Biochemist: A tyrosine flanked by two acidic residues stands out in a loop of our target, the growth inhibitor PemK from Actinomycetes.

The target sequence is MTSGSVPTAHRARKVVYAPDLDGRADPGEVVWTWVVYEDDPTRGKDRPVLVVGRDRHTLLGLMLSSQTHHHDDPAWVGIGVGPWDYEGRPSWVRLDRVLDVPEEGIRREGAILDRALFDVVAARLRNSYSWS

The starting minibinder is EEVLFEIIESVEISGKIELWSAVVIKKGDRYFARLTNVENPKNDDDEFSALIDKDGNLIKFQDEPPPEILEAVEKALEIYREKGHEYLNR

Predicted complex (target, then binder):
């Protein structure tokens, strides 16, 4: 199963913060998964991804980055610092593309985004990408 | 943050030779190695970070690297452990 990136509005659904509810990765948890490069499917990278939804055994995720130029990009939103960045750098999540993430291929370290910050992400999904 | 050591390495990935920067960074009492593709510095895909100890030994990667990047880090840290402190001495 391969992670795919699609426009975020194409996966619009109800978003509910529910981390660690049932031992599975649920909305609010940050997981790692192999993400292929958009321009070169023979290359990829293990990346942190915020779970924002689920369709059976496929997670819907938003990619994280600690690169500071995302501060000025409206397609990204800041989520502060957390255990997903070992250097303690602030991170951003990408809003305009969602990843279809096979659940059985993820790596988990128990990293949870605080509810208040998840609510900021959720509001952006609702206001800008037709989520509910 | 304080840069203690930096080198530029050639790394072959998918048949293409790329130039990567390997830096050793101190932040308070914690030490890190950060690798970045110098030819594509704003690409999120081309950065790796690892926790290292104060003596320059690799502890663990934040994002698991492909083998070519792991090799590049280990070479950089070997050099750092030998001469890096003296080269960047303050």

Structural biologist: That is the target's Y86. All structures here are computed, and each outcome reflects how a prediction model rates the interface, not a measurement.

Biochemist: Every swap is in the binder. What about F32→Y + R34→D? F32 rests against target Y86 and E87, and R34 pairs with E87.

Structural biologist: Predicted binding is reduced. The binder docks differently, with Y32 against target E87 and R89, and D34 pairing with R89. The charge reversal may drive the shift, but the swaps aren't separated.

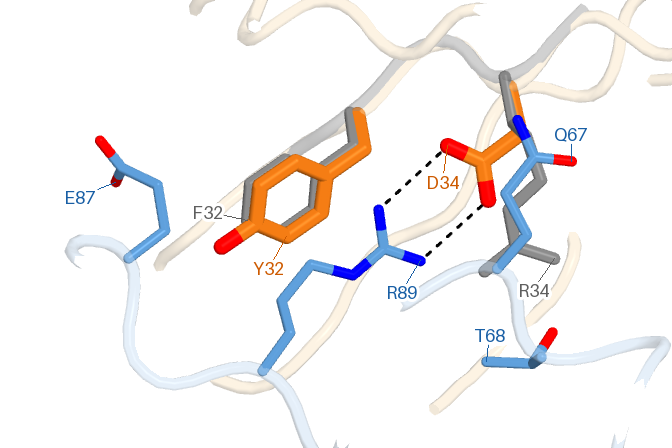
F32→Y + R34→D near target Q67, E87 and R89, with the old binder laid onto the new pose, old side chains gray, new ones orange and target residues blue. The close-ups each come from a single predicted structure, whose polar contacts are dashed; the discussion ignores those that don't recur across predictions.

Biochemist: And E18→Q + K27→D? They form salt bridges with target R43 and E87, respectively.

Structural biologist: This mutant is inferior by the score, and the model cannot place it reliably. Removing both charge pairs is a plausible cause.

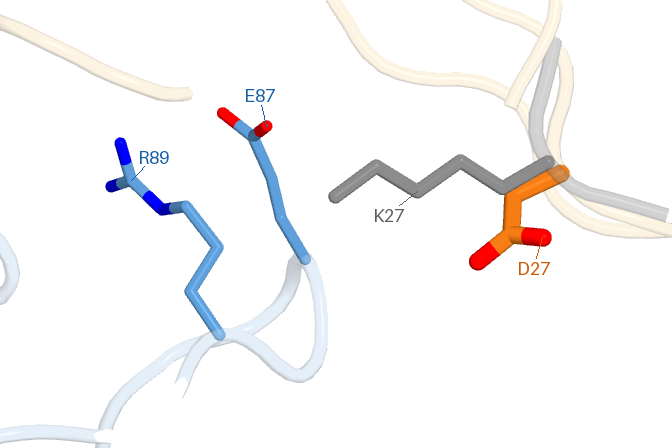
K27→D with target E87 and R89.

Biochemist: D63→S? The aspartate hydrogen-bonds to target W32 and pairs with K45, close to the target's D46.

Structural biologist: Predicted affinity rises, making this the running best. Serine hydrogen-bonds to the backbone of target D46. Relief from repulsion between the acids probably outweighs the lost salt bridge.

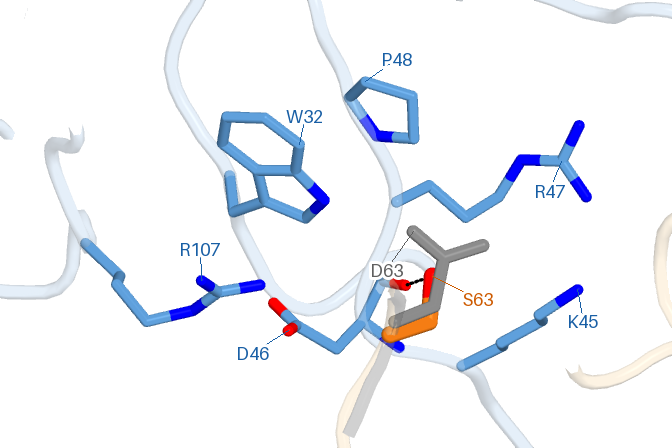
D63→S with target W32, K45 and D46.

Biochemist: F32→W + F61→A? F32 leans on target Y86 and E87, while F61 only grazes Y86.

Structural biologist: The pair is predicted to be severely damaging. Tryptophan keeps the same partners, so the local contacts explain little. F61 might support the binder's fold.

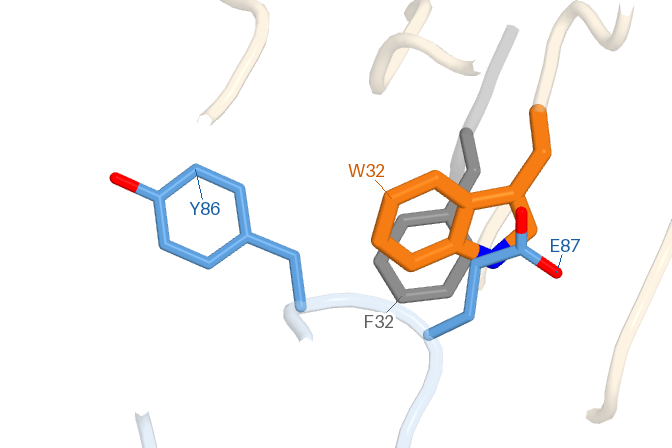
F32→W with target Y86 and E87.

Biochemist: Q62→Y? The glutamine lies against target D85 and Y86 and bonds to the backbones of W84 and Y86. Its own backbone bonds to target W32 and R107.

Structural biologist: It is predicted to bind more weakly. Tyrosine retains only the Y86 packing and the R107 bond, suggesting the ring is too bulky here.

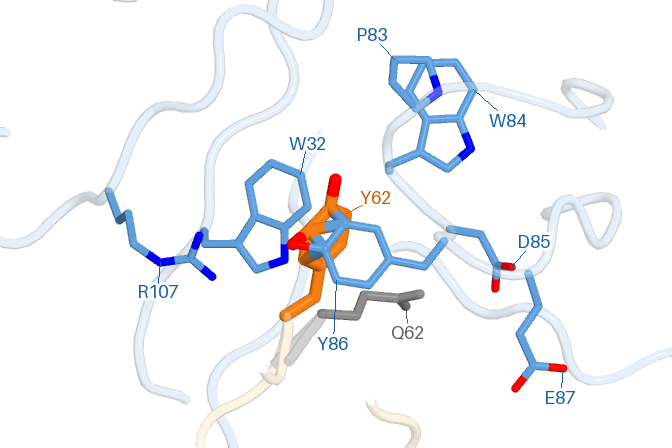
Q62→Y with target W32, W84, Y86 and R107.

Biochemist: E64→Q? Its backbone hydrogen-bonds to target D46.

Structural biologist: Predicted binding is essentially unchanged, so the running best stays. Glutamine only brushes that aspartate, and the bond seems dispensable.

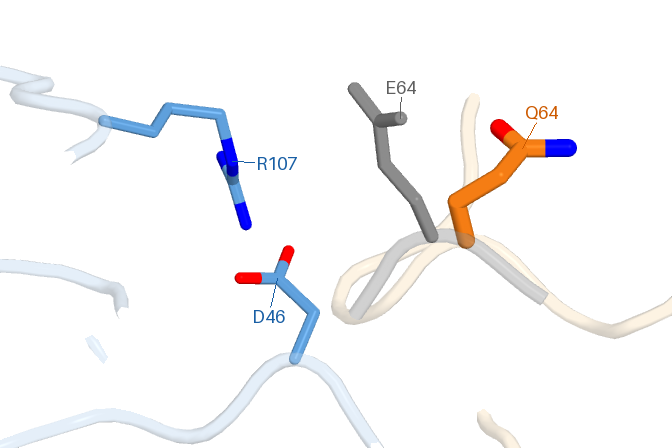
E64→Q with target D46 and R107.

Biochemist: K42→N + Q62→L? K42 skims target Q67 and H69, and Q62 has its hydrogen bonds around Y86.

Structural biologist: The pair is predicted to be tolerated, with no gain, and isn't kept. N42 remains peripheral. Leucine nestles against target W32, W84, D85, Y86 and E109, perhaps trading hydrogen bonds for packing.

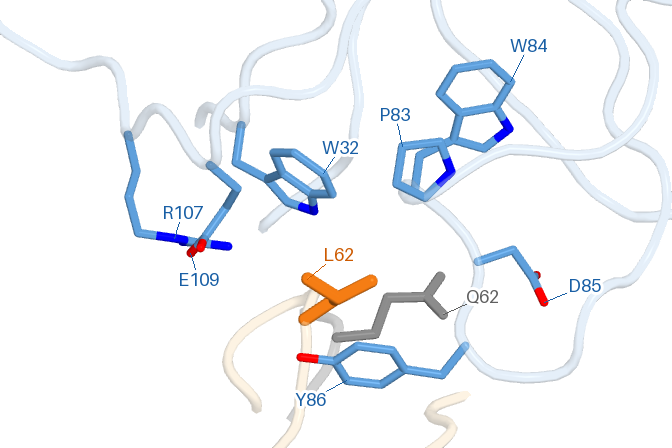
Q62→L with target W32, W84, Y86 and E109.

Biochemist: What about Q62→R, replacing that same network?

Structural biologist: Predicted affinity falls sharply. Arginine pairs with target E109, but the bonds from the binder's backbone to W32 and R107 disappear. Like tyrosine, it may be too large for a space that accepts glutamine or leucine.

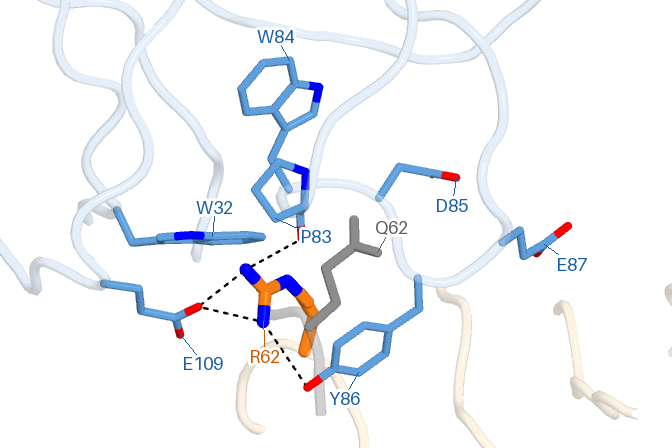
Q62→R with target W32, Y86 and E109.

Biochemist: K27→N + R30→L? K27 now bonds to the backbone of target E87, and R30 hardly reaches Y86.

Structural biologist: Predicted binding is reduced. Asparagine preserves that bond, while leucine finds no lasting partner. Less positive charge near the target's acidic loop may be responsible.

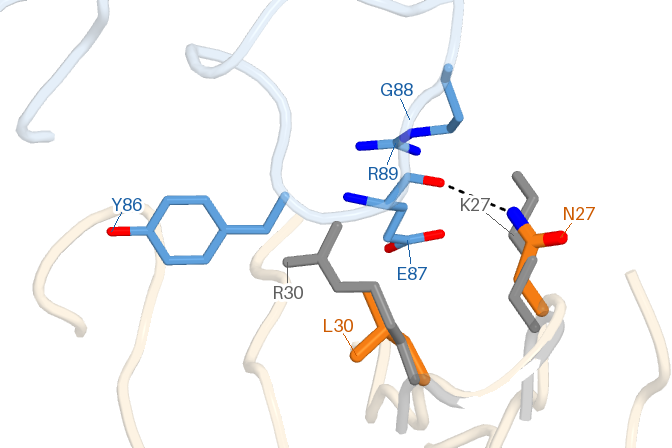
K27→N + R30→L with target Y86 and E87.

Biochemist: D45→E + F61→D? D45 packs against and hydrogen-bonds to target Y37, and pairs with R47. F61 grazes Y86.

Structural biologist: This one is predicted to be damaging. Glutamate keeps Y37 and reaches the backbone of target E38, but loses the R47 salt bridge. D61 still makes little contact, and either swap could be the cause.

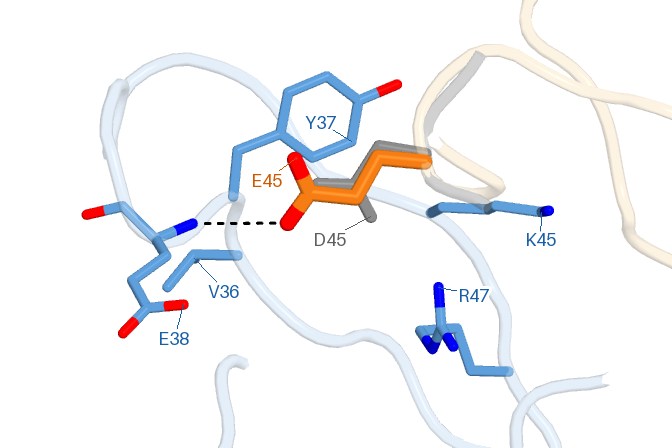
D45→E with target Y37, E38 and R47.

Biochemist: D46→M + P66→D? The binder's D46 is only just touching target R43, and P66 has no consistent partner.

Structural biologist: The mutant is superior by the score and becomes the running best. D66 pairs with target R43, while M46 lightly touches Y37, R43 and K45. The new salt bridge may help, though neither swap is tested alone.

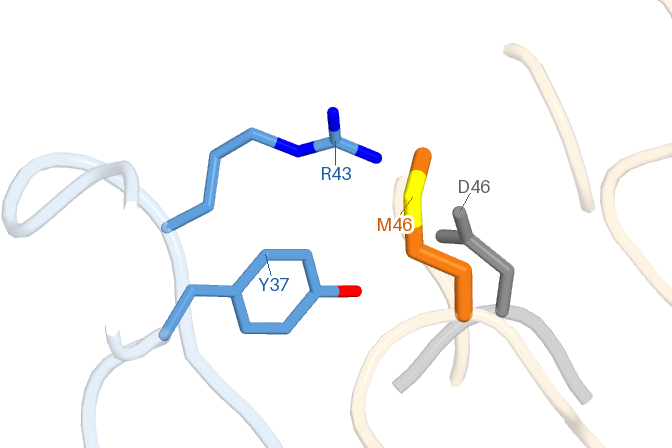
D46→M with target Y37 and R43.

Biochemist: F48→N + E64→Q? F48 lies against target K45, and E64 currently has no stable contact.

Structural biologist: It is predicted to bind far more weakly. N48 loses touch with the target, and Q64 just brushes target D46. Since E64→Q was neutral earlier, I suspect the missing ring.

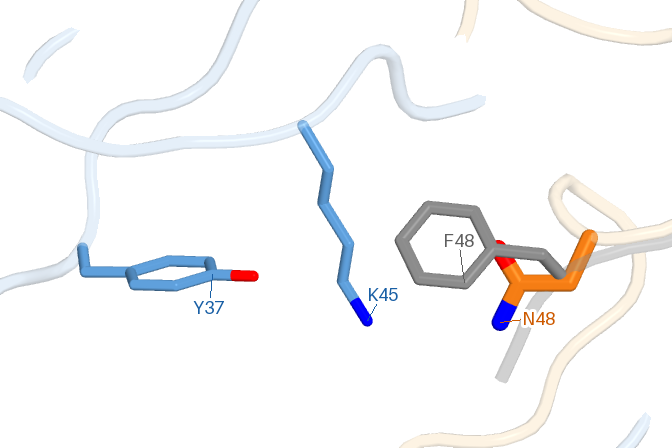
F48→N with target Y37 and K45.

Biochemist: P41→T + D45→W? P41 skims target Q67. D45 hydrogen-bonds to target Y37, E38 and K45, and pairs with R47.

Structural biologist: Together they are predicted to be advantageous, giving a new running best. T41 makes no lasting contact, but tryptophan spreads across target V35, V36, Y37, G44, K45, R47 and M63. Covering that partly greasy patch probably repays the lost polar bonds.

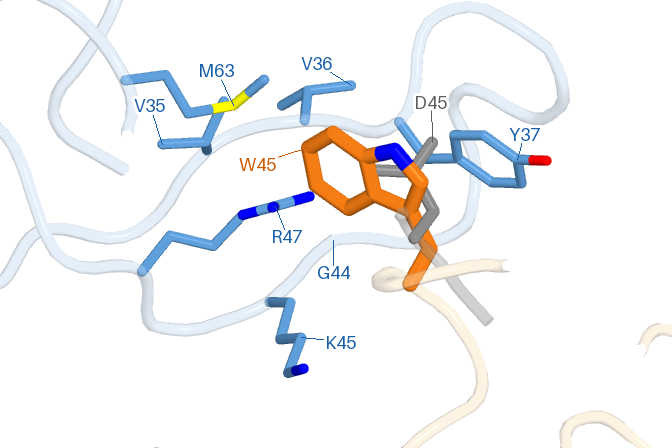
D45→W with target V35, V36, Y37, R47 and M63.

Biochemist: W45→D + E64→Q? W45 covers that patch, and E64 again contacts target D46.

Structural biologist: Predicted affinity falls. Aspartate recovers the R47 salt bridge but leaves the valines and methionine, and Q64 makes little contact. With T41 still present and E64→Q previously neutral, this points to tryptophan as the source of the preceding gain.

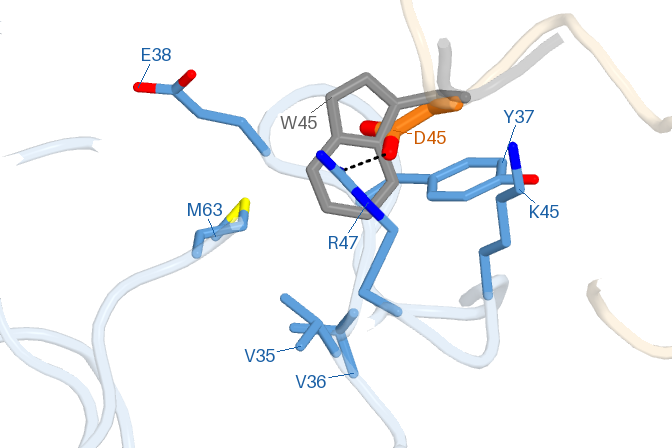
W45→D with target V35, Y37, R47 and M63.

Biochemist: E18→D + E47→N? They pair with target R43 and R89, respectively, and E47's backbone bonds to target K45.

Structural biologist: Predicted binding is greatly reduced. The backbone bond survives, but both salt bridges go. Aspartate is presumably too short and asparagine lacks the charge, though their shares of the loss are unclear.

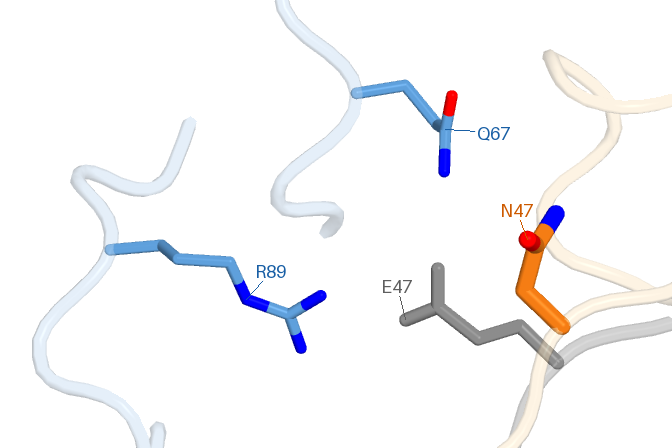
E47→N with target Q67 and R89.

Biochemist: F48→Q, at the ring against target K45?

Structural biologist: It is far inferior by the score. Glutamine scarcely meets the lysine, and binder D44 loses contacts with target R47, S65 and Q67. As with asparagine, a polar amide seems unable to replace a ring against the lysine's hydrocarbon stem.

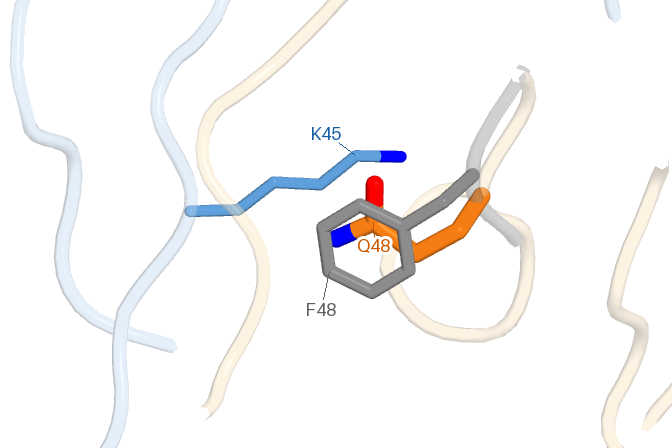
F48→Q with target K45.

Biochemist: Which design is best overall?

Structural biologist: The one carrying P41→T + D45→W + D46→M + D63→S + P66→D. It has a confidently modelled interface and is predicted to bind far more tightly than the start.

Its sequence is EEVLFEIIESVEISGKIELWSAVVIKKGDRYFARLTNVENTKNDWMEFSALIDKDGNLIKFQSEPDPEILEAVEKALEIYREKGHEYLNR

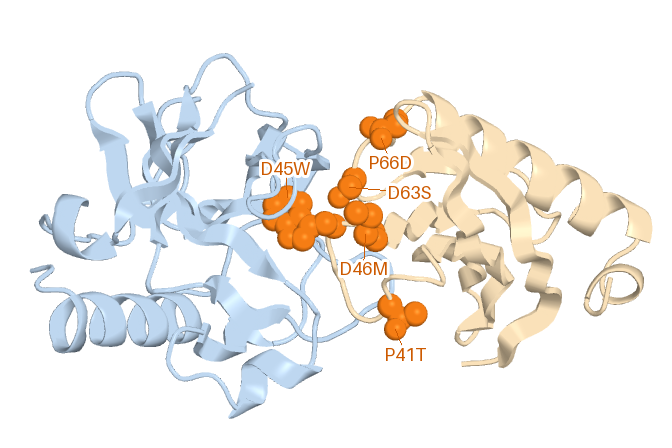
The final complex, with the target pale blue, the binder pale orange and side chains that differ from the start as orange spheres.

Biochemist: So what does this target want from a binder?

Structural biologist: The predictions favor tryptophan at binder position 45, over target V35, Y37 and M63, and phenylalanine at 48, against target K45. They favor glutamine at 62 beside target Y86, with leucine apparently tolerated, and a small neutral serine at 63 beside target D46. Binder D44, never swapped, links to target R47, S65 and Q67.

On evidence from paired swaps, they also favor keeping F32 and F61, glutamates at 18 and 47 for target R43 and R89, and basic residues at 27 and 34 for target E87. Avoid amides at 48, tyrosine or arginine at 62, aspartate at 63, and shortening or neutralizing those charged side chains.